# Variants of a minibinder against an archaeal YbhB/YbcL family protein

Target, a Raf kinase inhibitor-like protein of the YbhB/YbcL family, or possibly one domain of it: MNSESIYSMRVVSSAFKNEDFIPIKYTCDGQDLSPELEWDLVTNAKSYAIIVEDPDAPGGTFIHWVIYNITTNRLPEGVPRLYKSQYGVQGVNDFGNIGYNGPCPPKTHPPHRYYFYVYAIDTILLEIKNINADKLKSLMEGHGIERGFVMGKYKRK

Starting design, a minibinder of 94 residues: MLSKEELEEKLKEVIEEIFKEMKLPEPEYYEFKYGEDNIIVEAKTEEADVEMVVKFQKNKLRMNIRLKDYTEDEPDIYNFRAILEGDKLEIEEI

The site on the target consisted mostly of loops. One stretch ran from Ala57 to Thr61, another from Val92 to Asn97 and a third from Cys104 to Lys107. Cys28, His109 and Arg156 also lay in loops at the site, while Phe62 and His112 belonged to strands.

All structures and effects on binding described here were computed by a predictive model, and none was measured in a laboratory. Each variant carried one mutation and was compared with the baseline, the highest-ranked design up to that point. The first baseline was the starting design, which could not be placed on the target with confidence.

1. Glu92Val replaced a glutamate in strand 6 of the binder, whose contacts were unknown because the starting pose was uncertain. The variant ranked higher and became the baseline. The new valine rested against Pro58 of the target. A small nonpolar side chain probably suited the proline ring better than a carboxylate, which is costly to remove from water.

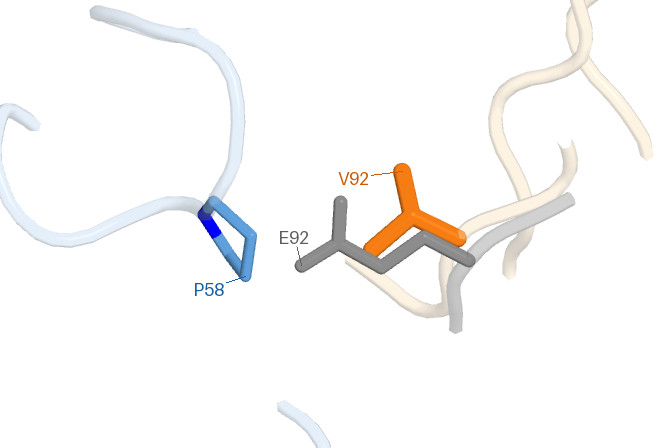
Glu92Val, with the old side chain in gray, the new one in orange and target Pro58 in blue. The close-ups each come from a single predicted structure, whose polar contacts are dashed; some don't hold up in repeat predictions, and the text doesn't count them.

2. Glu93Arg reversed the charge at the next position in strand 6, where the glutamate lay against target Pro106. Computed binding went down sharply, and Glu93 was kept. With arginine there, the binder no longer had a reliable placement. Repulsion from the target's nearby Lys107 was one possible cause, though there were no dependable contacts to confirm it.

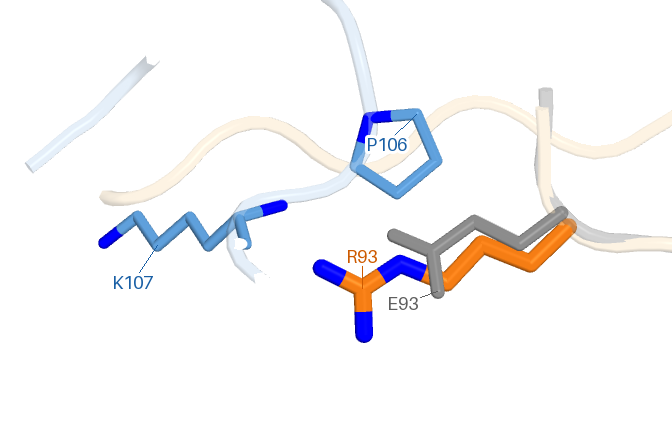
Glu93Arg, with the variant laid onto the earlier design's pose beside target Pro106 and Lys107.

3. Arg66Glu changed a strand 4 arginine that only grazed the target's Cys28, Asp32, Phe95, Asn101 and Cys104. This variant was far inferior by the score and was set aside. Its position on the target was uncertain. Since the arginine's contacts had been so light, the harm may have come from bringing a negative charge near target Asp32.

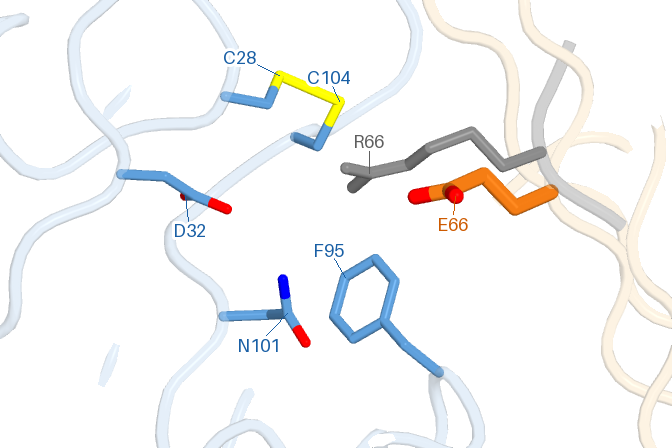
Arg66Glu, shown with target Cys28, Asp32, Phe95, Asn101 and Cys104.

4. Glu51Lys reversed a charge in strand 3, where the glutamate had no consistent contact with the target. The mutation was predicted to strengthen binding greatly and was carried forward. Lys51 lay against target Gly96, hydrogen bonded to its backbone and also bonded to target Asn97. Lysine has a long reach and can donate hydrogen bonds, which a charged glutamate cannot, and this probably explained the gain. Elsewhere, binder Ile77 lost its packing against target Cys28, as did binder Asn79 against target Cys104.

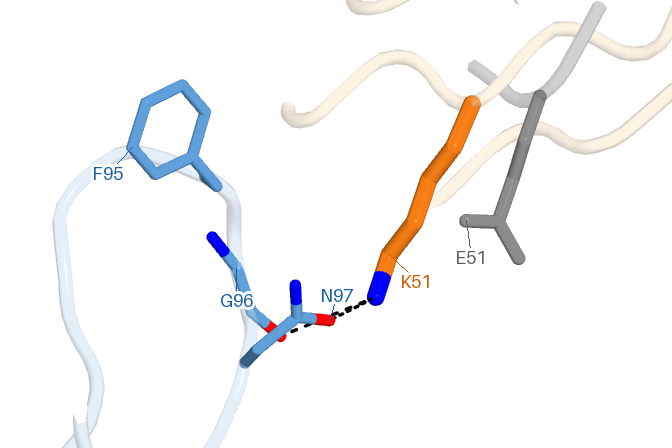
Glu51Lys beside Phe95, Gly96 and Asn97 of the target.

5. Asn79Trp put a large aromatic side chain in strand 5, in place of an asparagine that hydrogen bonded to the backbone of target Cys104. The variant ranked far lower, leaving the baseline unchanged. No trustworthy pose emerged for it. The indole was probably too bulky for a place where a short amide had met the target's main chain.

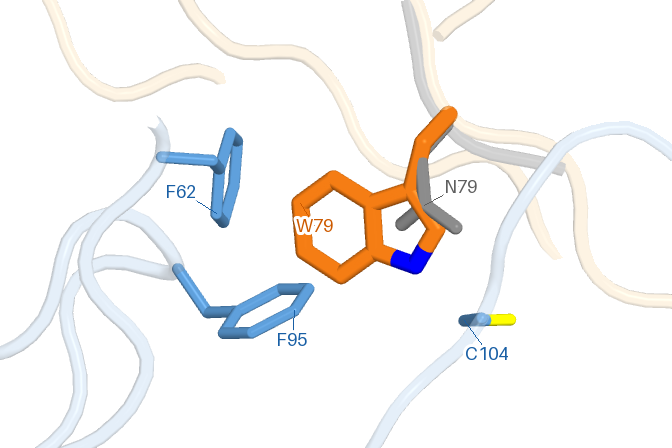
Asn79Trp, shown with target Phe62, Phe95 and Cys104.

6. Arg81Phe, also in strand 5, replaced an arginine that leaned on target Gly59 and hydrogen bonded to the backbone of target Pro58, Gly59 and Gly60. Computed binding fell steeply, so Arg81 stayed. Phenylalanine still touched Gly59 but made none of the hydrogen bonds. Glycine-rich loops leave their backbone accessible, and this one appeared to favor a donor over packing alone.

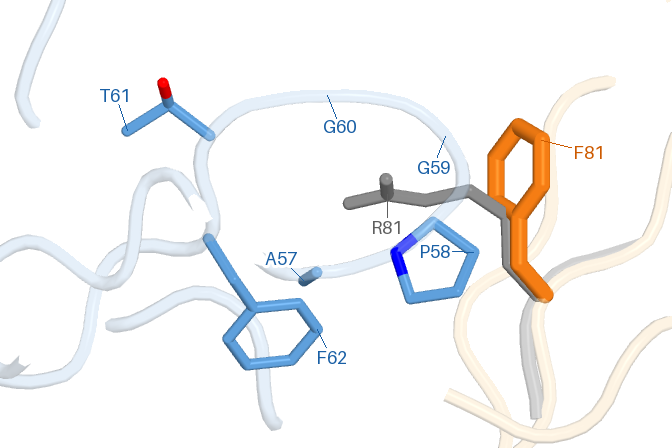
Arg81Phe next to the target segment from Ala57 to Phe62.

7. Asn64Tyr enlarged a strand 4 residue that sat against target Phe62 and formed a hydrogen bond with the backbone of target Asp94. By the score the variant was far inferior, and it was dropped. Tyrosine touched both target residues but lacked the hydrogen bond. Binder Ile77 and Asn79 regained their packing against target Cys28 and Cys104, respectively. The added packing apparently could not make up for the lost bond or the extra bulk.

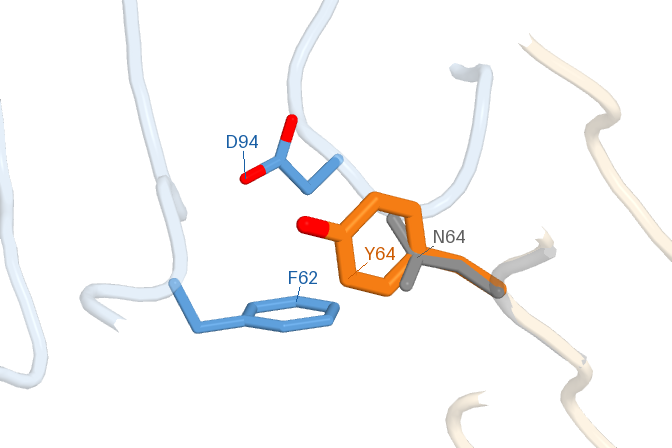
Asn64Tyr with Phe62 and Asp94 of the target.

8. Val53Phe altered a strand 3 valine that made only faint contact with target Phe95 and Gly96. Computed binding went up, and this variant became the baseline. Phe53 packed against the target's Val92, Asp94, Phe95 and Gly96. The ring probably filled space along this loop that valine had been too short to reach.

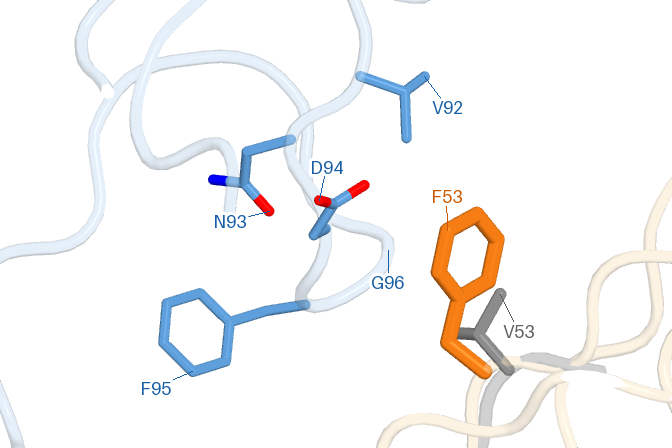
Val53Phe beside the target loop from Val92 to Gly96.

9. Arg66Trp returned to position 66 in strand 4, where the arginine now rested on target Phe95. The ranking was about the same, and the baseline kept Arg66. Tryptophan also lay against Phe95, while binder Asn79 lost its hydrogen bond to the backbone of target Cys104. A positive charge thus seemed dispensable at position 66, which fitted the idea that Arg66Glu had suffered from its negative charge, although the two variants had different baselines.

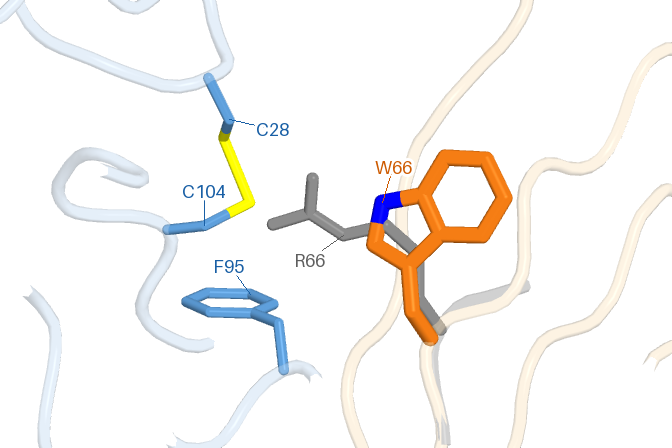
Arg66Trp, shown with target Cys28, Phe95 and Cys104.

10. Asp76Tyr replaced a strand 5 aspartate that formed salt bridges with target Lys107 and Arg156 but also sat near the like charge of target Asp29. Predicted binding was essentially unchanged, and the mutation was not adopted. Tyrosine packed against Lys107 and Arg156. That packing, together with relief from the repulsion, may have balanced the loss of the salt bridges.

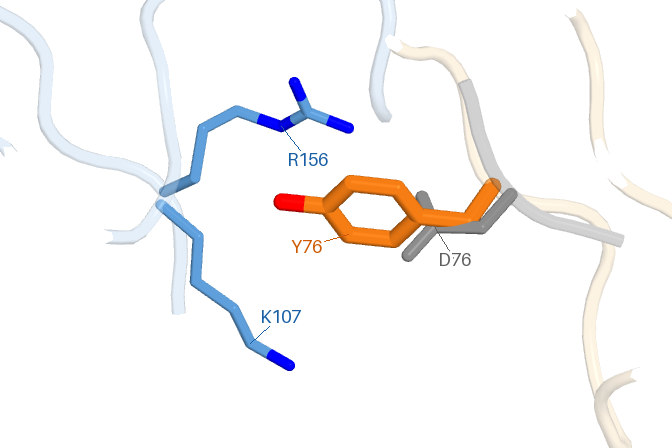
Asp76Tyr with Lys107 and Arg156 of the target.

11. Arg62Ile changed a strand 4 arginine that made no lasting contact with the target. The variant was superior by the score and took over as the baseline. Isoleucine had no regular partner on the target either, so the contacts did not explain the result. Beta-branched residues favor strands, and an effect on the binder's own sheet was possible.

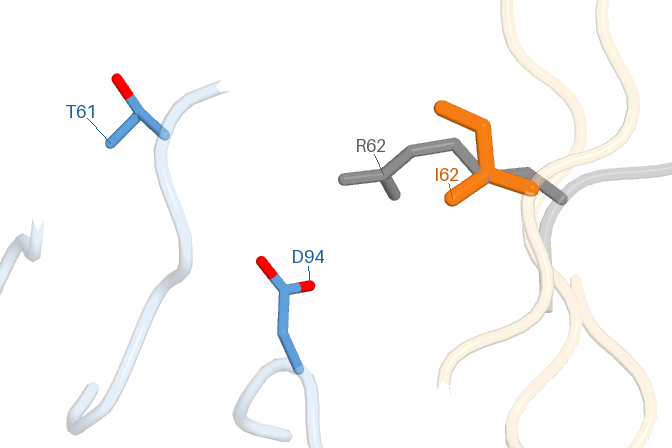
Arg62Ile, shown with target Thr61 and Asp94.

12. Arg81Lys preserved the positive charge at the strand 5 position where arginine bonded to the target backbone from Pro58 to Gly60. The mutation was predicted to weaken binding and was not kept. Lysine retained the packing against target Gly59 but, like phenylalanine, lost the hydrogen bonds. Charge alone therefore seemed insufficient, and the loop probably favored the broad, flat array of donors in arginine's guanidinium group.

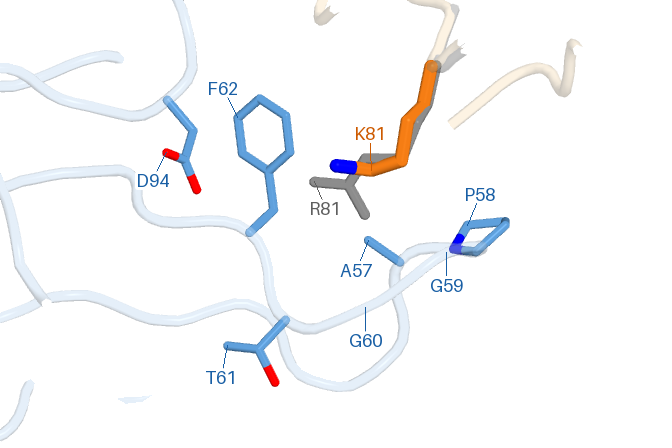
Arg81Lys with target residues Ala57 to Phe62 and Asp94.

13. Asn64Leu placed a nonpolar residue of similar size in strand 4, where asparagine touched target Phe62 and bonded to the backbone of target Asp94. It ranked far below the baseline, and Asn64 remained. Leucine contacted both residues without forming the hydrogen bond. Because leucine is much smaller than tyrosine, the missing bond now looked a likelier cause than bulk for the losses at this position.

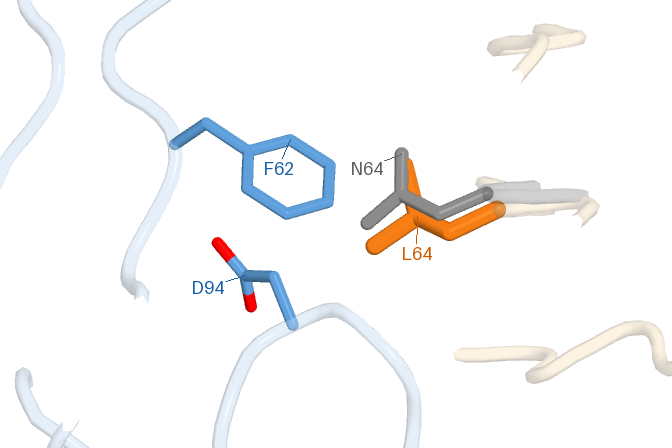
Asn64Leu beside target Phe62 and Asp94.

14. Lys51Ile removed the strand 3 lysine that lay on target Gly96 and hydrogen bonded to its backbone and to target Asn97. Computed binding went down, so the lysine was retained. Isoleucine, like the original glutamate, made no persistent contact with the target. This suggested that Lys51 contributed through its own contacts, beyond any benefit from removing a negative charge.

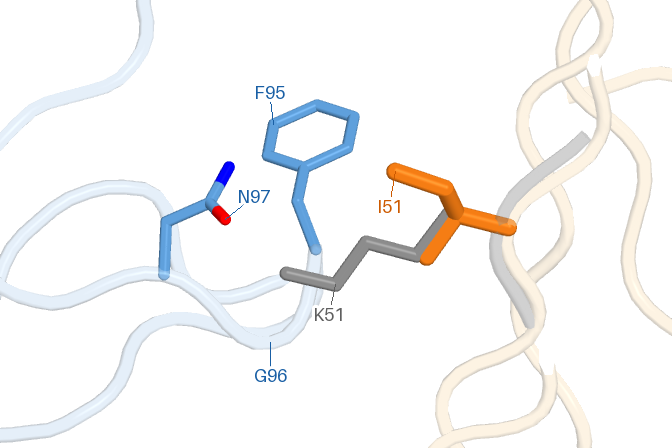
Lys51Ile, shown with target Phe95, Gly96 and Asn97.

15. Asn64Met put a flexible, nonpolar side chain in place of the strand 4 asparagine that met target Phe62 and the backbone of target Asp94. The mutation was predicted to weaken binding greatly, and the baseline stood. Methionine packed against both residues but made no hydrogen bond. In addition, binder Lys51 lost its bond to the backbone of target Gly96, and binder Phe53 lost its packing against target Asp94. Aromatic, branched and flexible replacements had all given up the asparagine's backbone bond, making that the most plausible shared cause.

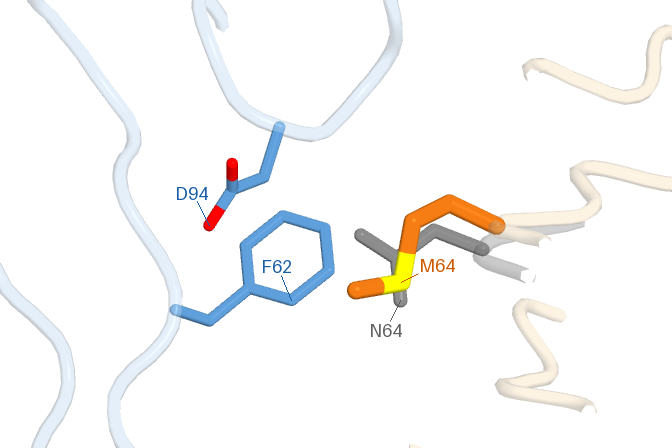
Asn64Met next to Phe62 and Asp94 of the target.

The best design overall was variant 11, which combined Glu92Val, Glu51Lys, Val53Phe and Arg62Ile. It ranked far higher than the starting design, and its interface was predicted with confidence.

Final sequence: MLSKEELEEKLKEVIEEIFKEMKLPEPEYYEFKYGEDNIIVEAKTEEADVKMFVKFQKNKLIMNIRLKDYTEDEPDIYNFRAILEGDKLEIVEI

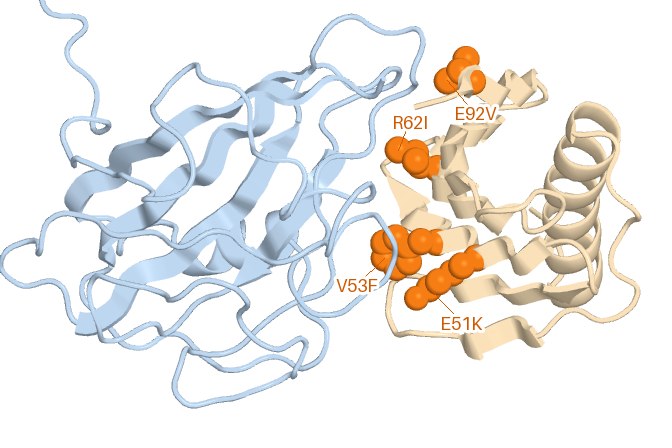
The whole final complex, with the target in pale blue, the binder in pale orange and the side chains that differ from the start as orange spheres.

For this target, the predictions favored binder strands whose polar side chains hydrogen bonded to the backbone of the target's loops. Binder Lys51 reached target Gly96, binder Asn64 reached target Asp94, binder Asn79 reached target Cys104, and binder Arg81 spanned target Pro58 to Gly60. The preferred side chains were long, positively charged donors at 51 and 81, specifically arginine at 81, and compact amides at 64 and 79. Every replacement tried for these residues ranked lower.

Around them, the predictions favored an aromatic ring at binder position 53, against the target loop from Val92 to Gly96, and a small nonpolar residue at binder position 92, against target Pro58. Isoleucine was preferred to arginine at binder position 62 without any steady contact. Binder position 66 accepted arginine or tryptophan against target Phe95, and position 76 accepted aspartate or tyrosine beside target Lys107 and Arg156. Other interface positions were never varied: binder Lys55 formed a salt bridge with target Asp94, binder Ile77 touched target Cys104 and bonded through its own backbone to target Arg156, and binder Ile94 lay against target Pro58 and Phe62.

The changes to avoid, by these predictions, were a negative charge at binder position 66, arginine in place of binder Glu93, a bulky ring at binder position 79, and the exchange of a side chain bonded to the target's backbone for one that offered only packing.